# A nanobody against a Paenibacillus macerans sensor histidine kinase

The target, a sensor histidine kinase from Paenibacillus macerans, possibly a single domain: MLVCLSTTLQYTVKNKRELVAFGDDIAWLKSYLHIMEQRYCGVFEARYELDLIPPDCKVPKMFLQPIVENAIIHGFALRTSGGLLRITGHEAEGALVFTVEDNGQGMDEETLASALNPEAPGVGMANVLNRIKLLYGEAYGVKSRSARDQGTRVTVRLPKRT

The starting nanobody, numbered sequentially like the target: QVQLAESGGGLVQPGGSLRLSCSASGGLYYPYSEGWYRQAPGKQRELVASISLTLNPGTNYADSVKGRFTISRDNVEKRVYLEMNNLKPEDTAVYYCNADDDWYEYWGQGTQVTVSS

All structures and outcomes here are computed predictions, with no measured affinity behind them.

## CDR2 and CDR3

What does tyrosine in place of the binder's Ser52, in CDR2, do?

Prediction: The design ranks better and becomes the running best. Neither residue touches the target steadily, so direct contacts do not explain the gain. The pose shifts: binder Leu28 replaces Tyr30 against target His90, and binder Tyr29 reaches target Glu49 and Asp51, while hydrogen bonds to target Arg145 and Gln150 are lost.

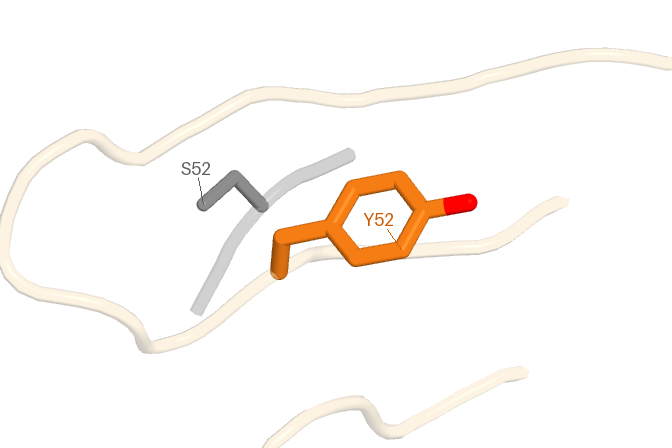
Tyrosine in place of binder Ser52, with no target residue near enough to draw; close-ups show old side chains in gray, new ones in orange and the target in blue. These views use one predicted model apiece and draw its polar contacts as dashes; some don't hold up in repeat predictions, and the text doesn't count them.

How does histidine in place of the binder's Asp102, in CDR3, fare?

Prediction: It ranks far worse, and aspartate stays. Aspartate forms salt bridges with target Arg145 and Arg153, and its backbone bonds to target Lys143. Histidine keeps a hydrogen bond to target Thr155 but only rests against the arginines, and the pose moves. Its larger ring probably fits poorly in this positively charged patch.

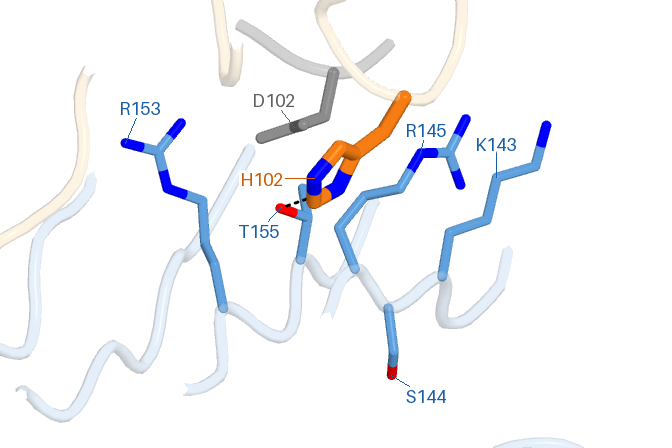
Histidine in place of binder Asp102, with target Lys143, Ser144, Arg145, Arg153 and Thr155.

## Across the binding loops

What follows from asparagine in place of Tyr32, alanine in place of Leu55 and glutamate in place of Asp101, one in each binder CDR?

Prediction: Predicted affinity is far lower, and the substitutions are dropped. In the running best, Tyr32 lies against target Arg145 and Arg153, Leu55 against target Leu84, Arg86 and Glu101 to Asn103, and Asp101 hydrogen-bonds to target His90. The new design yields no reliable pose. Shrinking two packing side chains may be costly, but no single substitution can be blamed.

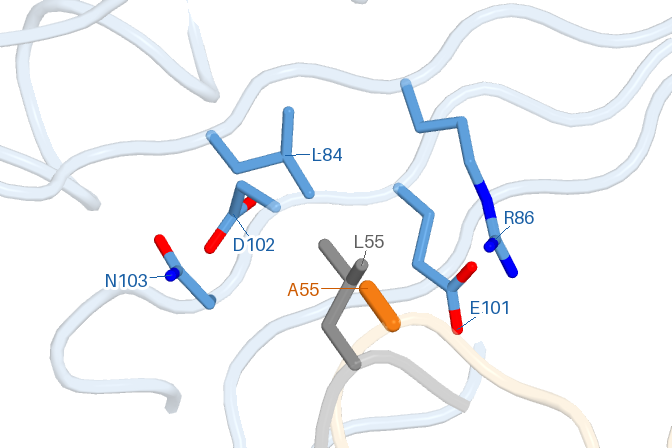
Alanine in place of binder Leu55, with target Leu84, Arg86, Glu101, Asp102 and Asn103.

What about glycine in place of the binder's Leu53, in CDR2?

Prediction: The ranking is about the same, so leucine remains. A backbone hydrogen bond to target Arg86 disappears and the pose shifts, with binder Tyr30 reaching target Glu49 and Thr88. These new contacts may offset the loss.

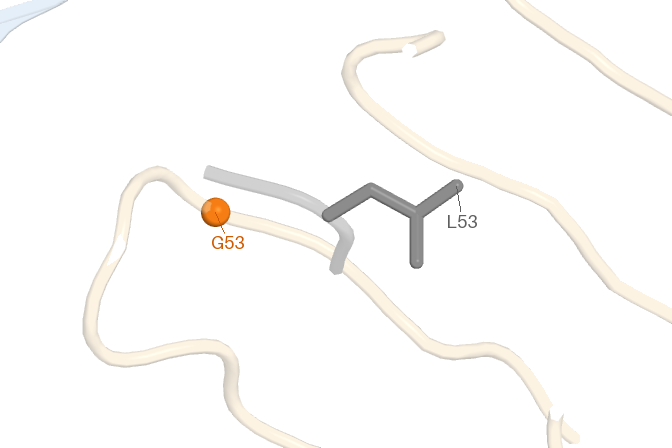
Glycine in place of binder Leu53, with the old binder laid onto the new pose and no target residue near enough to draw.

What happens with glycine in place of the binder's Asp102?

Prediction: Predicted affinity is higher, making this the running best. Glycine gives up both salt bridges and only grazes target Lys143, Arg145 and Thr155. In the shifted pose, binder Tyr29 meets target His90, binder Pro31 makes a backbone bond to target Arg153, and binder Tyr52 meets target Gln150. The last two contacts also appear with histidine, so they cannot be the whole explanation. Small size or flexibility seems to matter more here than charge.

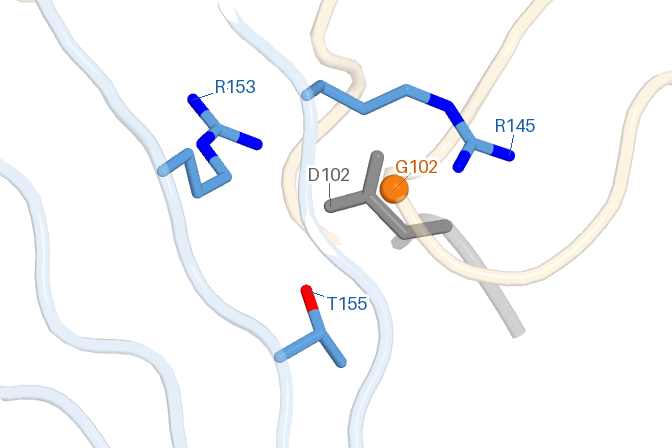
Glycine in place of binder Asp102, with target Arg145, Arg153 and Thr155.

How does the binder respond to leucine in place of Tyr30 in CDR1, with glycine in place of Asp100 and glutamine in place of Tyr104 in CDR3?

Prediction: This design ranks far worse and is set aside. Leu30 keeps a backbone bond to target Arg153 but loses tyrosine's hydrogen bond to target Glu49 and its packing against Thr88 and His90. Gly100 cannot form aspartate's salt bridge with target Arg145, and Gln104 loses contacts that were already faint. The missing ring and charge are plausible causes, though their effects cannot be separated.

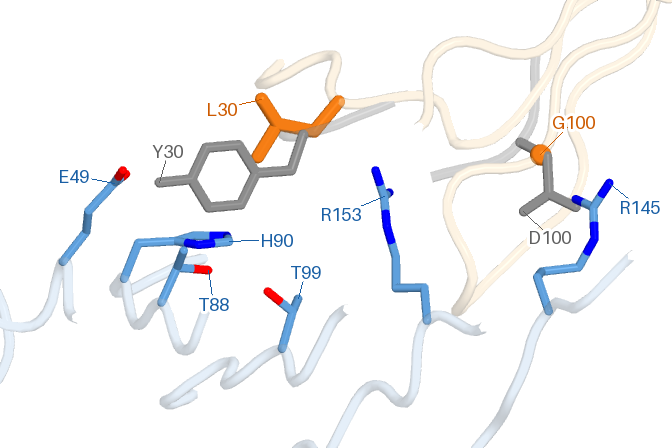
Leucine in place of binder Tyr30 and glycine in place of Asp100, with target Glu49, Thr88, His90, Thr99, Arg145 and Arg153.

## The patch around target Leu84 and Arg86

What does isoleucine in place of the binder's Leu55 change?

Prediction: Predicted affinity is essentially level, and leucine stays. Isoleucine covers the same target residues and keeps the backbone bond to target Glu101, although neighbouring binder Asn56 loses its bonds to target Asn103 and Asp149. The patch appears to accept either hydrophobic shape.

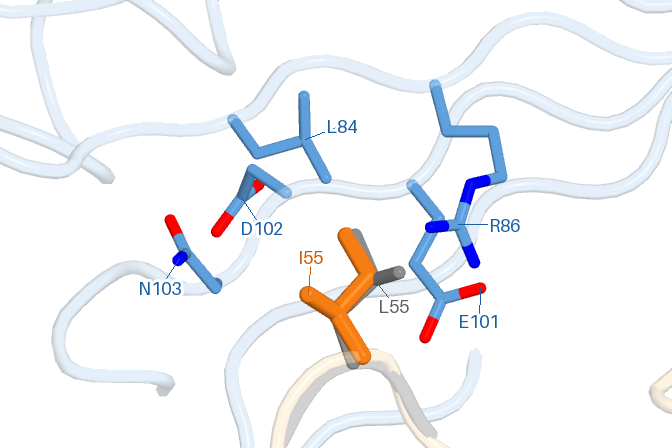
Isoleucine in place of binder Leu55, with target Leu84, Arg86, Glu101, Asp102 and Asn103.

And glutamate in place of the binder's Leu55?

Prediction: It ranks worse and is not kept. Glutamate gains a salt bridge with target Arg86 and still touches Leu84 and Asn103, but loses contact with target Glu101 and Asp102, including the backbone bond. A negative charge beside these acids, and the cost of shedding its water, probably outweigh the bridge.

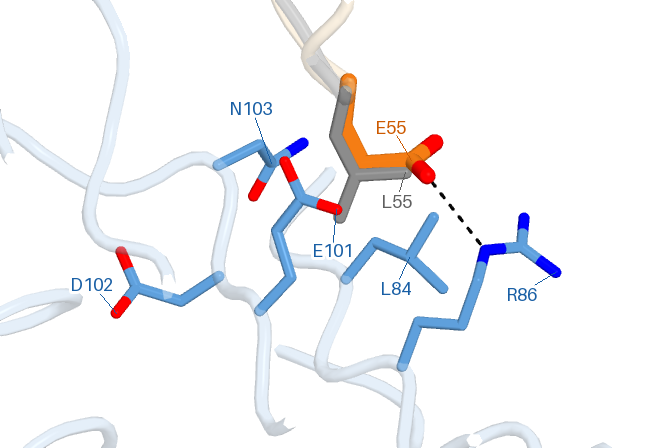
Glutamate in place of binder Leu55, with target Leu84, Arg86, Glu101, Asp102 and Asn103.

Where do proline in place of Tyr30, asparagine in place of Tyr32 and valine in place of Leu55 leave the binder?

Prediction: Far lower predicted affinity leaves the running best unchanged. Valine preserves leucine's contacts, but Pro30 has no steady partner, and Asn32 retains target Arg153 while losing Arg145. The pose shifts, breaking backbone bonds from binder Pro31 and Leu53 to target Arg153. Suspicion falls on the loss of the CDR1 rings, though neither is tested alone.

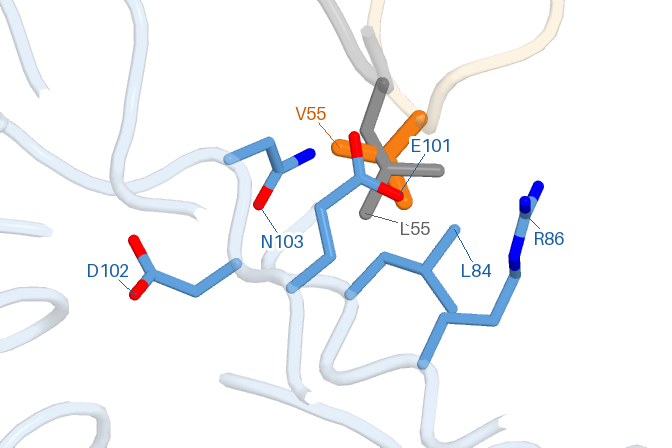
Valine in place of binder Leu55, with target Leu84, Arg86, Glu101, Asp102 and Asn103.

## Around target Gln150 and His90

What is the effect of phenylalanine in place of the binder's Tyr52?

Prediction: The design ranks about equally, and tyrosine is retained. The ring still lies against target Gln150 but no longer reaches Ala147, suggesting that the hydroxyl adds little.

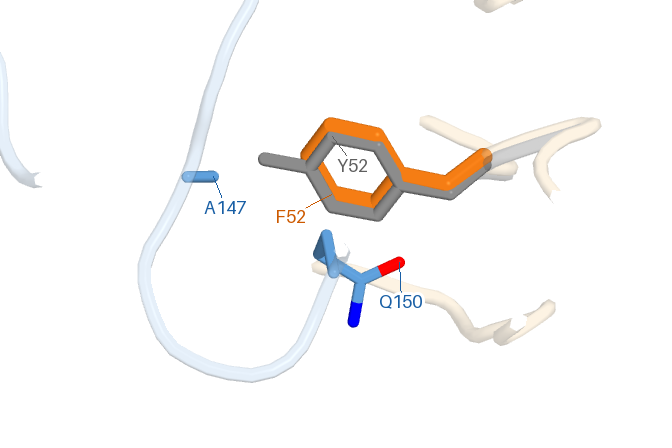
Phenylalanine in place of binder Tyr52, with target Ala147 and Gln150.

How does serine in place of the binder's Asn56, in CDR2, compare?

Prediction: Little changes in predicted affinity, so asparagine stays. Its hydrogen bonds to the backbone of target Asn103 and Asp149 give way to one between serine's backbone and target Gln150. This target loop seems to offer interchangeable polar partners.

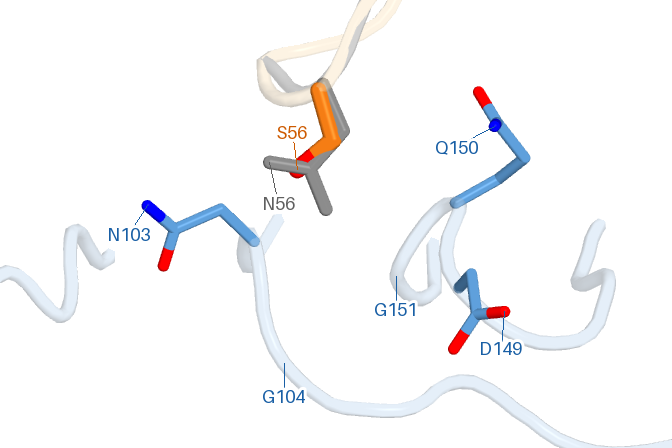
Serine in place of binder Asn56, with target Asn103, Gly104, Asp149, Gln150 and Gly151.

What comes of glycine in place of the binder's Tyr29, in CDR1?

Prediction: The ranking holds roughly steady, and Tyr29 remains. Packing against target His90 vanishes, but binder Tyr30 gains a hydrogen bond to target Arg86 and packs against Thr99 and Arg153, perhaps compensating.

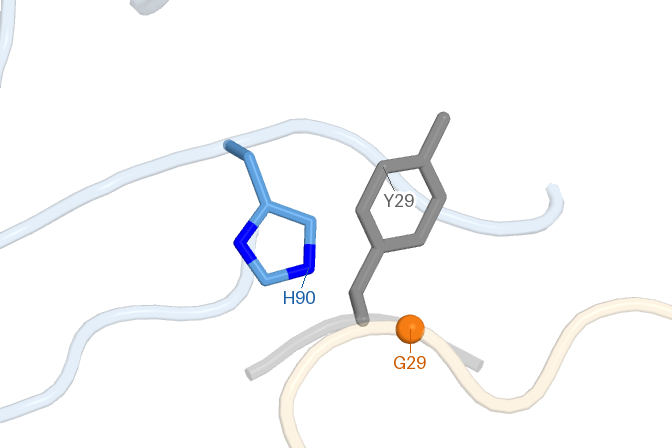
Glycine in place of binder Tyr29, with target His90.

What about threonine in place of the binder's Tyr52?

Prediction: Predicted affinity is about the same, and the running best stands. Threonine loses target Ala147 and only brushes Gln150. A ring thus seems dispensable in this design, and tyrosine's earlier advantage over serine remains unexplained.

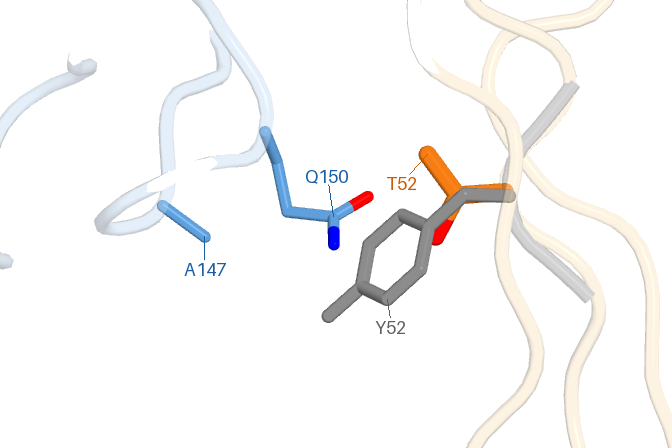
Threonine in place of binder Tyr52, with target Ala147 and Gln150.

How does the binder fare with threonine in place of Ser33 in CDR1, plus isoleucine in place of Leu55 and glycine in place of Pro57 in CDR2?

Prediction: It ranks better, and all three substitutions enter the running best. Position 33 has no steady contact before or after, and Ile55 matches leucine's contacts. Gly57 adds a backbone hydrogen bond to target Gln150, while binder Asn56 loses its bond to target Asn103 and its packing against Gln150. Unlike proline, glycine has a backbone NH and can turn freely, which may help. Isoleucine alone makes little difference, but the credit cannot be assigned to one substitution.

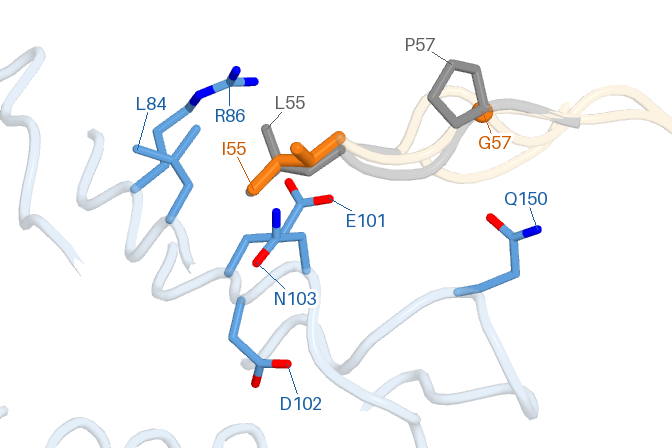
Isoleucine in place of binder Leu55 and glycine in place of Pro57, with target Leu84, Arg86, Glu101, Asp102, Asn103 and Gln150.

## The strand around target Lys143

What does phenylalanine in place of the binder's Trp103, in CDR3, do?

Prediction: The two designs rank about the same, and tryptophan stays. Both rings lie against target Tyr140 to Lys143, Thr155 and Arg157, and both residues make a backbone bond to Lys143. The smaller aromatic seems sufficient for this surface.

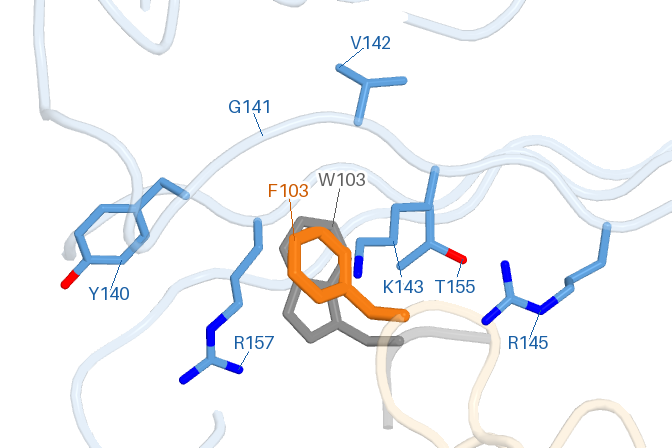
Phenylalanine in place of binder Trp103, with target Tyr140, Gly141, Val142, Lys143, Arg145, Thr155 and Arg157.

## The whole interface

The best design overall carries Thr33, Tyr52, Ile55, Gly57 and Gly102. It ranks far better than the start, and its interface is predicted with confidence.

Its sequence: QVQLAESGGGLVQPGGSLRLSCSASGGLYYPYTEGWYRQAPGKQRELVASIYLTINGGTNYADSVKGRFTISRDNVEKRVYLEMNNLKPEDTAVYYCNADDGWYEYWGQGTQVTVSS

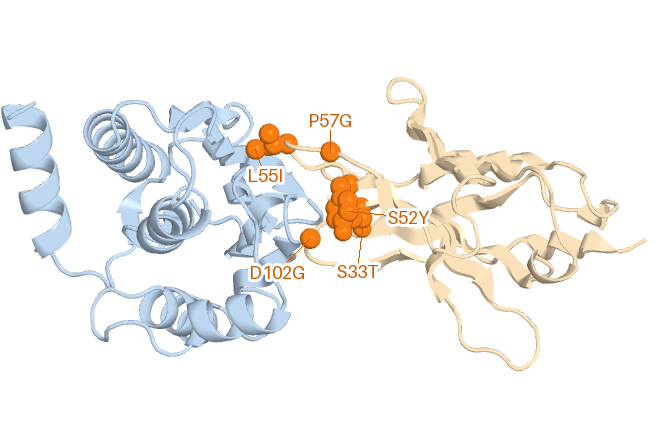
The final complex, with the target in pale blue, the binder in pale orange and side chains that differ from the start as orange spheres.

The predictions favor a binder that covers the target's strands with hydrophobic side chains and backbone hydrogen bonds. Binder position 55 suits leucine or isoleucine against target Leu84 and Arg86, and position 103 suits tryptophan or phenylalanine beside target Lys143. Target Arg153 takes backbone bonds from binder residues 30, 31 and 53. Binder Tyr30 and Tyr32 pack against that arginine, and binder Asp100 pairs with target Arg145; all three look worth keeping, although each is changed only in combination.

Glycine is favored at binder position 102 and, less certainly, at 57, while positions 29, 52, 53 and 56 tolerate the smaller residues tried. The predictions argue against histidine at 102, glutamate at 55, and combinations that remove Tyr30 or Tyr32. Even on this arginine-rich surface, a salt bridge does not guarantee higher predicted affinity.